Q: The target is an Lrp/AsnC family transcriptional regulator from Gammaproteobacteria: MGDVSLVNPELTGNKLTLLVSVEMERDRKDLYDAFKRVISQAAEVRHCYQITGNYDFMMVVTVPDIQAYESFVDRVLHTEANIRKFQTSVSLRTVKSSTEIPLSQ

The starting binder is a nanobody: QVQLVESGGGLVQPGGSLRLSCAASGFTVRSNSMYWVRQAPGKGPEWLSHMRANDGDKKYTDSVKGRFTISRDNAKNTLYLQMNSLKPDDTAVYYCVAWVLGDSWERYWGQGTQVTVSS

Here is the predicted structure of the unmutated complex.
Amino acid sequence: MGDVSLVNPELTGNKLTLLVSVEMERDRKDLYDAFKRVISQAAEVRHCYQITGNYDFMMVVTVPDIQAYESFVDRVLHTEANIRKFQTSVSLRTVKSSTEIPLSQ
Amino acid sequence: QVQLVESGGGLVQPGGSLRLSCAASGFTVRSNSMYWVRQAPGKGPEWLSHMRANDGDKKYTDSVKGRFTISRDNAKNTLYLQMNSLKPDDTAVYYCVAWVLGDSWERYWGQGTQVTVSS
Repeated sequence: MGDVSLVNPELTGNKLTLLVSVEMERDRKDLYDAFKRVISQAAEVRHCYQITGNYDFMMVVTVPDIQAYESFVDRVLHTEANIRKFQTSVSLRTVKSSTEIPLSQ
Repeated sequence: QVQLVESGGGLVQPGGSLRLSCAASGFTVRSNSMYWVRQAPGKGPEWLSHMRANDGDKKYTDSVKGRFTISRDNAKNTLYLQMNSLKPDDTAVYYCVAWVLGDSWERYWGQGTQVTVSS
């Protein structure tokens, strides 16, 4: 029997992308490495960069909805020993992606 | 302004009980995840218990599970730690900790309250 007679478009194409800036409490290599190991194991984190400026890391997090993000925050960020603060911005729309490969025709 | 003020520490005999209080201001205990953390002399911090925002889900580290109970009184804006069957190893400074959302998520600590378990 057909398992997908009608697919809810909101479920198949809809994901939240969140940009998360993280400030660490202590500037110690072992604590930074421990954070990096935790982040490397978190499937929700698509990208994580160590950055200059007012924050130490910037992450790109993708989750199905806001409840999934809250669960990720509780599980990963609030339990991390060396995070002082973090800020979340929701991506509303992709304005440009540079991964497009133009074809000469 | 966010403030956390712990109280209820003191000297107690092994097997005794204490209840710690954490009076919060500048945010509501119902809407923010809160924690009890202790630090014994010469040791790093130990995260004992977590009260999750809103639904109030409770978690405990193994060393205190069954002996310590986290709770809150939303009307008094106060977090509690009931500590039963106290042992000398429970001697530490106990801190109330909160993650609070303003412009960003930020972690705040109270000043701590001393608990001493000794004959």

How does it sit?

A: The structures and binding outcomes here are all computed, not measured. With each chain numbered sequentially, the binder's CDR3 loop lies along a target strand, Trp105 and Arg107 pairing backbones with target Phe86 and Arg84. Binder Trp99 nestles between that strand and the target's helical His78, while binder Glu106 forms a salt bridge with target Arg84.

Q: In the binder, Arg30 has no stable contact and Ser104 rests against target Gln87. Tell me if R30G/S104A compromises binding.

A: It doesn't; predicted binding strengthens, making this the baseline. Ala104 touches target Lys85 as well as Gln87, while Gly30 stays clear. The extra packing may help, but neither substitution is tested alone.

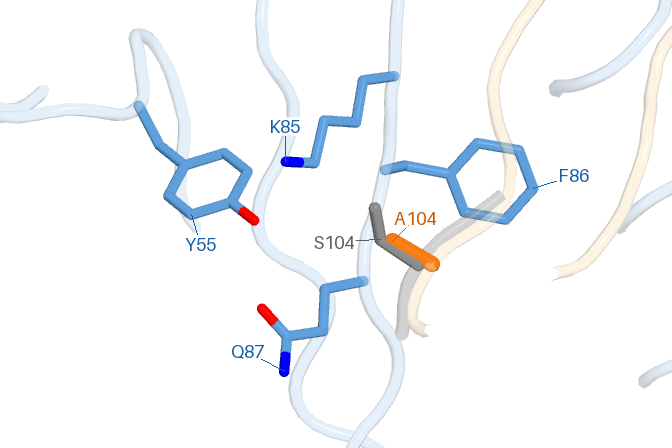
S104A beside target Lys85 and Gln87, with the old side chain gray, the new orange and target residues blue. These views use one predicted model apiece and draw its polar contacts as dashes; the discussion ignores those that don't recur across predictions.

Q: Binder Trp99 grips target His78 and the strand, Ala104 meets Lys85 and Gln87, and Arg107 hydrogen-bonds to the target backbone at Glu80, Ala81 and Ile83. Would W99N/A104Q/R107I hurt binding?

A: Yes, it's predicted to hurt badly, leaving no reliable pose. Losing both the large ring and arginine's hydrogen-bond donors is a plausible cause.

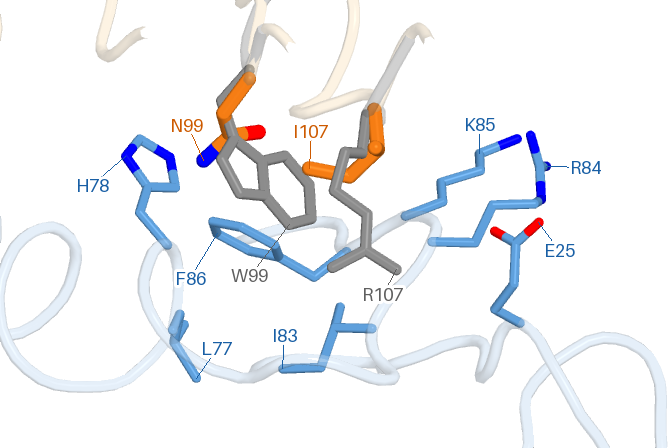
R107I and W99N on the earlier pose, near target His78, Ile83 and Phe86.

Q: Binder Tyr35 leans on target His78 and bonds to its backbone. Does Y35I/A104P/R107L, which also replaces two of those strand contacts, do anything to binding?

A: Yes, predicted binding weakens greatly, with no dependable placement. Leucine's side chain cannot hydrogen-bond and proline may distort the loop, but the effects are inseparable.

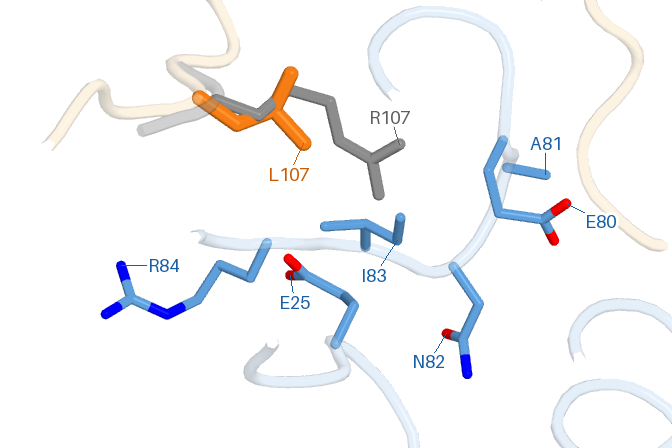
R107L on the earlier pose, near target Glu80, Ala81 and Ile83.

Q: Binder Trp105 touches target His78 and Phe86. Does the W105I variant bind more tightly than the baseline?

A: Yes, more tightly in the prediction, so it carries forward. Ile105 keeps its packing and backbone bond with Phe86 but leaves His78. Binder Tyr35 now bonds to that histidine's side chain, and binder Trp47 and His50 reach target Thr79 and Asp74. A smaller residue may let these neighbours settle closer.

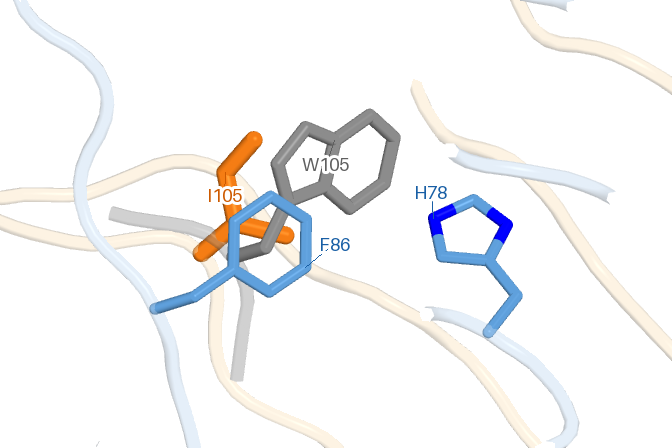
W105I beside target His78 and Phe86.

Q: Binder Ile105 pairs with target Phe86, and Arg107 holds the target loop around Ala81. Tell me if I105L/R107Q compromises binding.

A: Yes, predicted binding is severely compromised, and the pose is uncertain. Both replacements could in principle keep those bonds, so the contacts don't explain it.

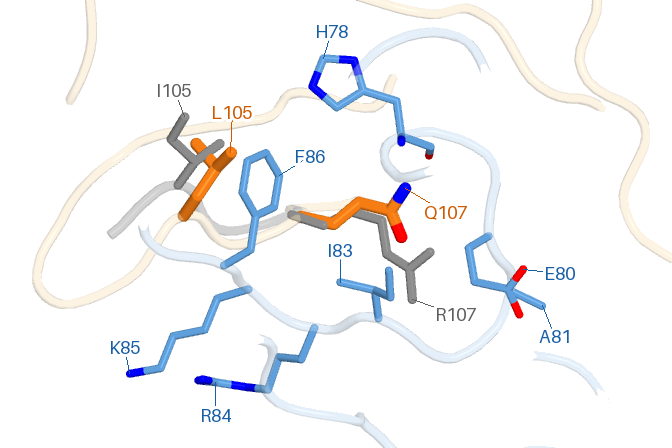
R107Q and I105L on the earlier pose, near target Ala81 and Phe86.

Q: Binder Ser33 grazes target His78, and Arg52 forms a salt bridge with target Asp74. Would S33A/R52F hurt how it sticks?

A: Yes, it's expected to hurt greatly, and no trustworthy pose emerges. Phenylalanine cannot balance the aspartate's charge, which may contribute.

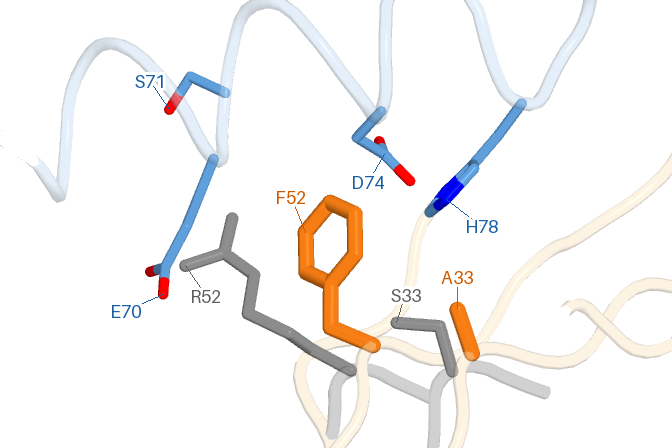
R52F and S33A near target Asp74 and His78.

Q: Does Y35F/R52L, replacing the binder's hydrogen-bond partner for target His78 and its salt-bridge partner for Asp74, affect binding?

A: Yes, modelled binding weakens sharply. Phe35 still touches His78 without bonding, and Leu52 only brushes Asp74. Binder His50 and Lys59 bond to that aspartate instead, apparently without making up the loss.

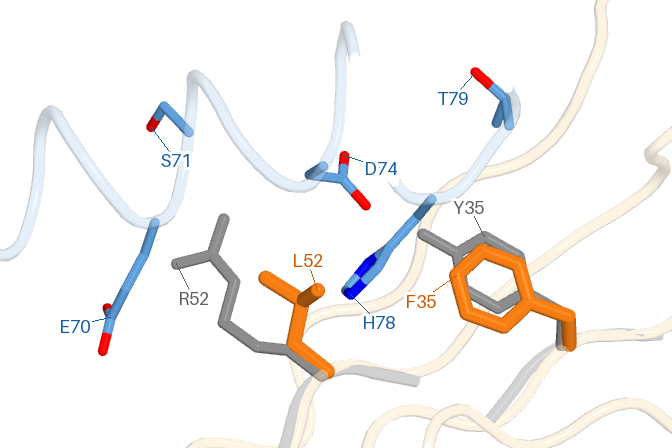
Y35F and R52L near target Asp74 and His78.

Q: Binder Lys58 has no lasting contact, while Arg107 holds the target loop. Does K58T/R107Q bind more tightly than the baseline?

A: No, far less tightly by prediction, with no settled pose. Two unfavourable trials now share R107Q, but neither isolates it.

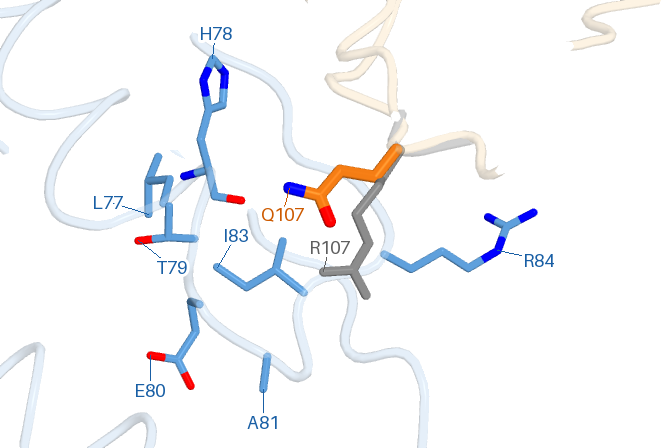
R107Q on the earlier pose, near target Glu80, Ala81 and Ile83.

Q: Binder Ser33 skims target His78, and Leu101 has no regular partner. Tell me if S33D/L101P compromises binding.

A: Yes, heavily in the prediction, which cannot place the binder reliably. A new charge near the interface or a proline constraining CDR3 could be responsible.

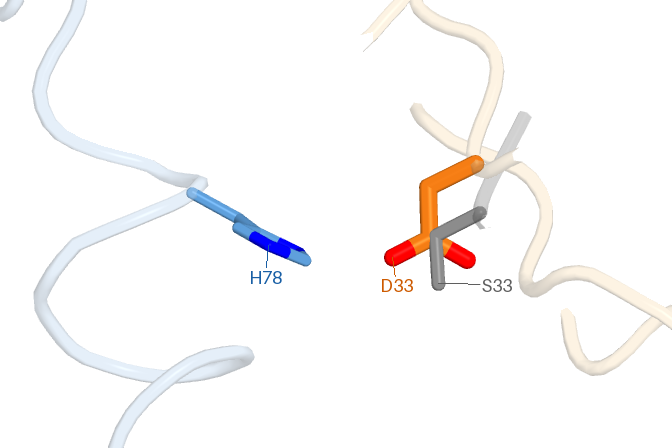
S33D beside target His78.

Q: Binder Asn54 makes no consistent contact, and Ile105 lies against target Phe86. Would N54G/I105T hurt binding?

A: No, it's actually predicted to help, and becomes the baseline. Thr105 keeps the same contacts and Gly54 adds none, so contacts don't explain the gain. Threonine suits strands and glycine suits turns, and either might matter.

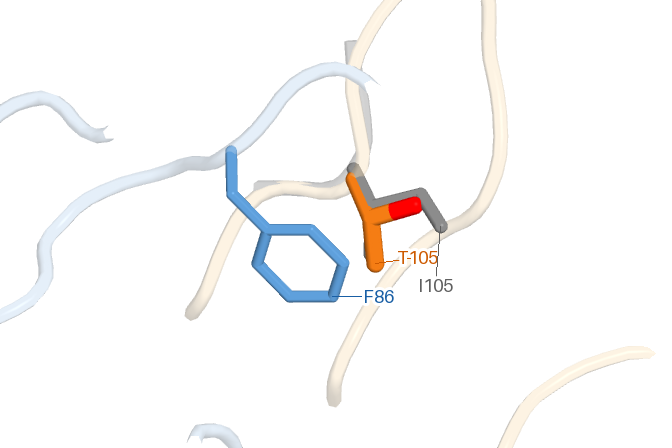
I105T beside target Phe86.

Q: Binder Trp99 bonds to the backbone of target His78 and presses against His78, Ile83 and Phe86. Does W99L do anything to binding?

A: Yes, it alone weakens predicted binding drastically, leaving no credible pose. Leucine lacks the ring's hydrogen-bond donor and probably cannot span those residues.

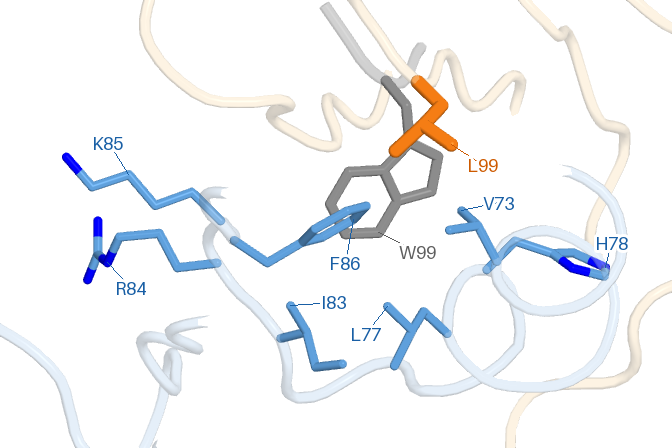
W99L among target His78, Ile83 and Phe86.

Q: Binder Asp57 and Leu101 lack stable contacts, while Arg107 bonds to the target loop. Does D57E/L101Y/R107Q bind more tightly than the baseline?

A: Yes, more tightly as modelled, and all three carry forward. Gln107 keeps the loop bonds, adding packing against target Ala81 and another bond to Arg84. Tyr101 grazes target His78, and Glu57 stays free. Glutamine can evidently serve here, so its earlier results may reflect the accompanying substitutions or the older baseline.

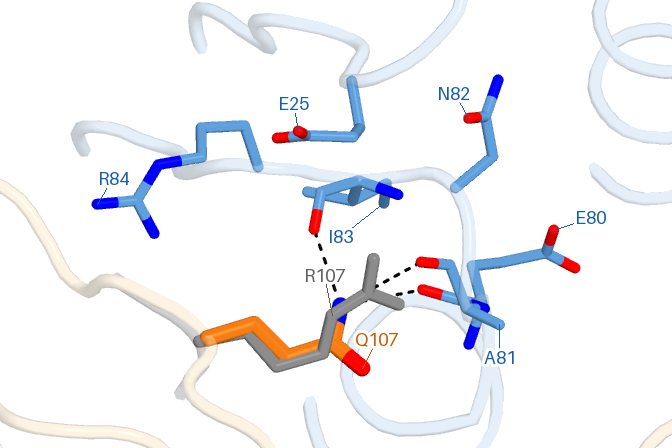
R107Q beside target Glu80, Ala81, Ile83 and Arg84.

Q: Binder Ser33 brushes target His78, and Thr105 pairs with target Phe86. Tell me if S33G/T105S compromises binding.

A: Yes, predicted binding is compromised. Ser105 keeps its contacts, but Gly33 leaves His78 and binder Gln107 loses its bond to target Ala81. The smaller residues may loosen the binder's loops.

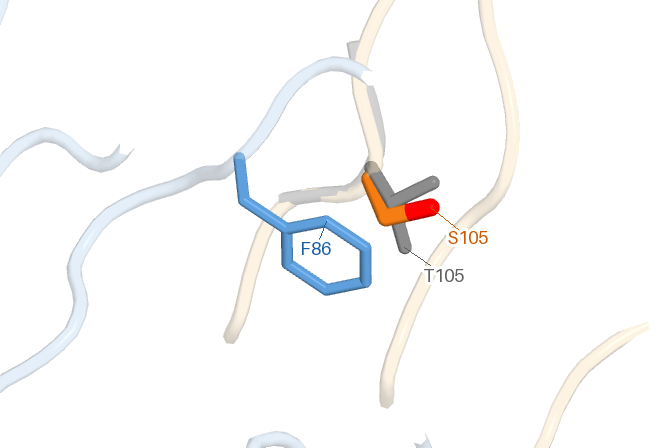
T105S beside target Phe86.

Q: Binder His50 only just reaches target Asp74. Would H50L hurt binding?

A: Yes, it's predicted to hurt a great deal. Leu50 loses that contact, and binder Gln107 loses its Ala81 packing and extra Arg84 bond on the target. The histidine may support the interface indirectly.

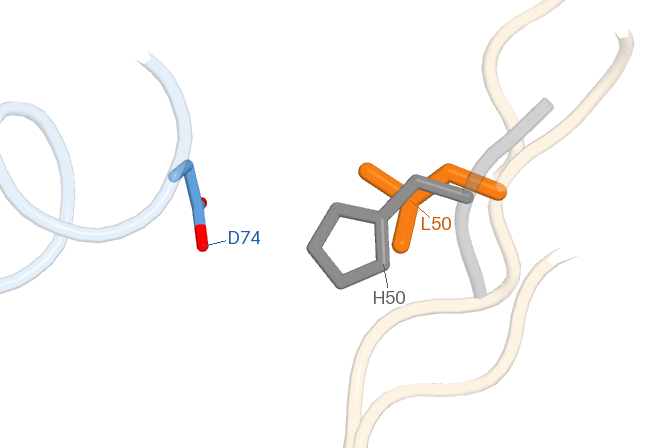
H50L near target Asp74.

Q: Binder Ser33 skims target His78, and Tyr108 lies against target Arg84. Does S33N/Y108N change binding at all?

A: Yes, computed binding falls steeply, with no reliable pose. Losing the ring against arginine, or crowding near His78, could explain it.

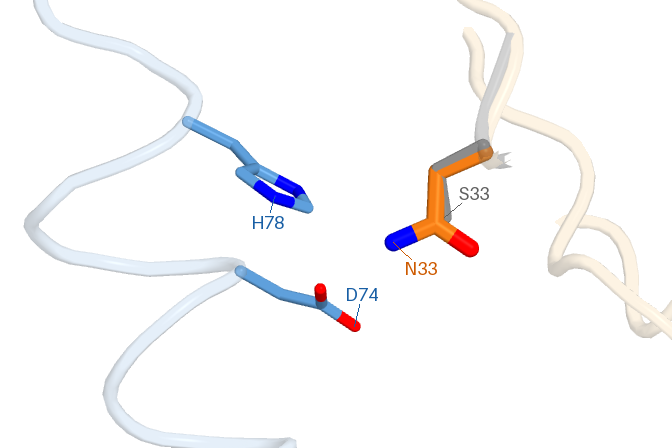
S33N on the earlier pose, near target Asp74 and His78.

Q: Binder Thr105 touches target Phe86 and pairs with its backbone. Does T105I bind more tightly than the baseline?

A: No, far less tightly in the model. The pose shifts, taking Ile105 to target Thr88 and Val90 and costing binder Gln107 some contacts. Isoleucine suited an earlier baseline, so its fit seems to depend on the surrounding sequence.

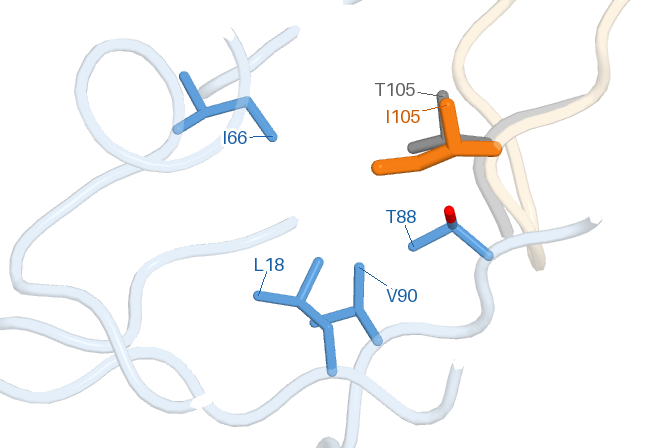
T105I near target Thr88 and Val90, with the old binder laid onto the new pose.

Q: Binder Gln107 bonds to target Glu80, Ala81, Ile83 and Arg84. Tell me if Q107Y compromises binding.

A: Yes, predicted binding suffers severely, and placement is uncertain. A rigid ring probably cannot reproduce the bonds that flexible glutamine or arginine makes.

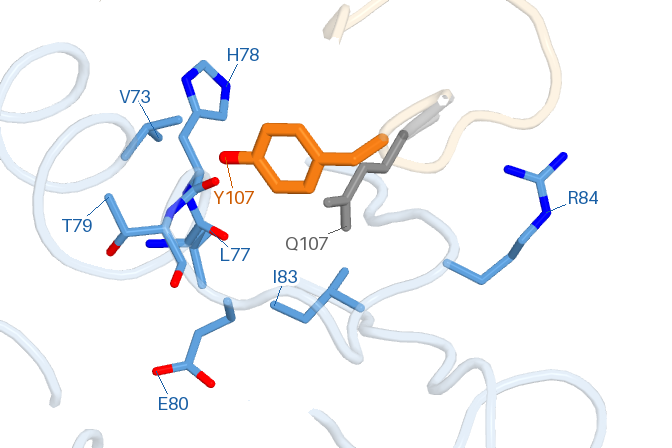
Q107Y on the earlier pose, near target Glu80, Ile83 and Arg84.

Q: Binder Glu106 pairs its charge with target Arg84 and touches Lys85, while binder Tyr108 flanks that arginine. Would E106T/Y108P hurt binding?

A: Yes, it's expected to hurt badly, with no convincing pose. The charge and ring both disappear, and proline may also bend the paired backbone.

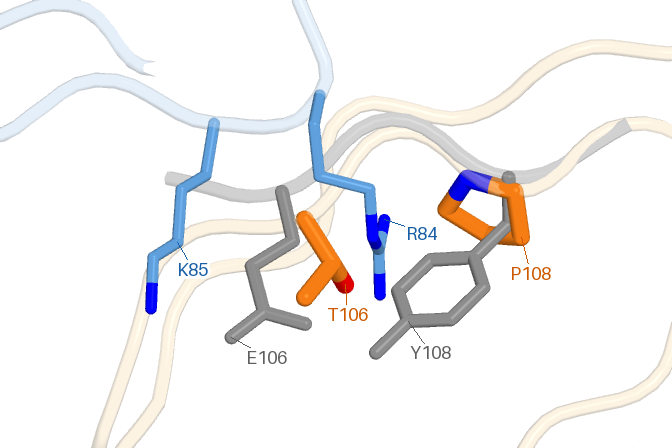
E106T and Y108P on the earlier pose, near target Arg84 and Lys85.

Q: Which design is best overall?

A: The one carrying R30G/N54G/D57E/L101Y/S104A/W105T/R107Q, which has a confidently modelled interface and is predicted to bind far better than the start.

Its sequence is: QVQLVESGGGLVQPGGSLRLSCAASGFTVGSNSMYWVRQAPGKGPEWLSHMRAGDGEKKYTDSVKGRFTISRDNAKNTLYLQMNSLKPDDTAVYYCVAWVYGDATEQYWGQGTQVTVSS

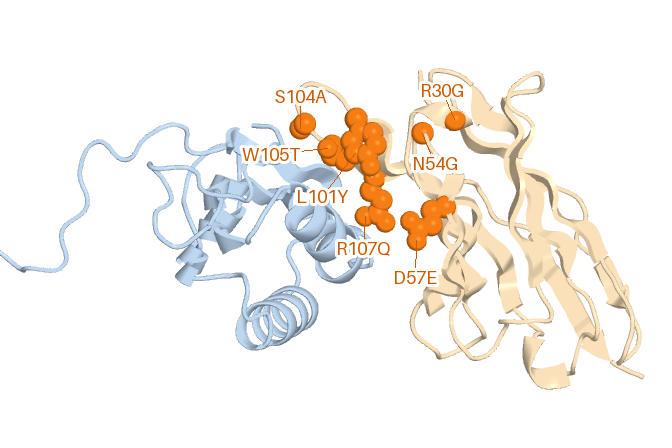
The final complex, target pale blue and binder pale orange, with side chains that differ from the start as orange spheres.

Q: What does this target want from a binder?

A: The predictions favor a CDR3 that pairs backbones with target Arg84 and Phe86. On the binder, they favor tryptophan at 99 to span helix and strand, and a flexible hydrogen-bond donor at 107, glutamine or arginine, for the target loop's backbone. Small Ala104 and compact Thr105 fit along the strand, while acidic Glu106 and aromatic Tyr108 attend to target Arg84. Binder Tyr35 and Trp47 enclose target His78, and polar His50 and Arg52 appear worth keeping.

They disfavor leucine at binder positions 99 or 50, tyrosine at 107 and, in the final sequence, isoleucine at 105. CDR3 prolines, aliphatic residues at 107 and replacements for Ser33 also fare poorly, though they appear only alongside other substitutions.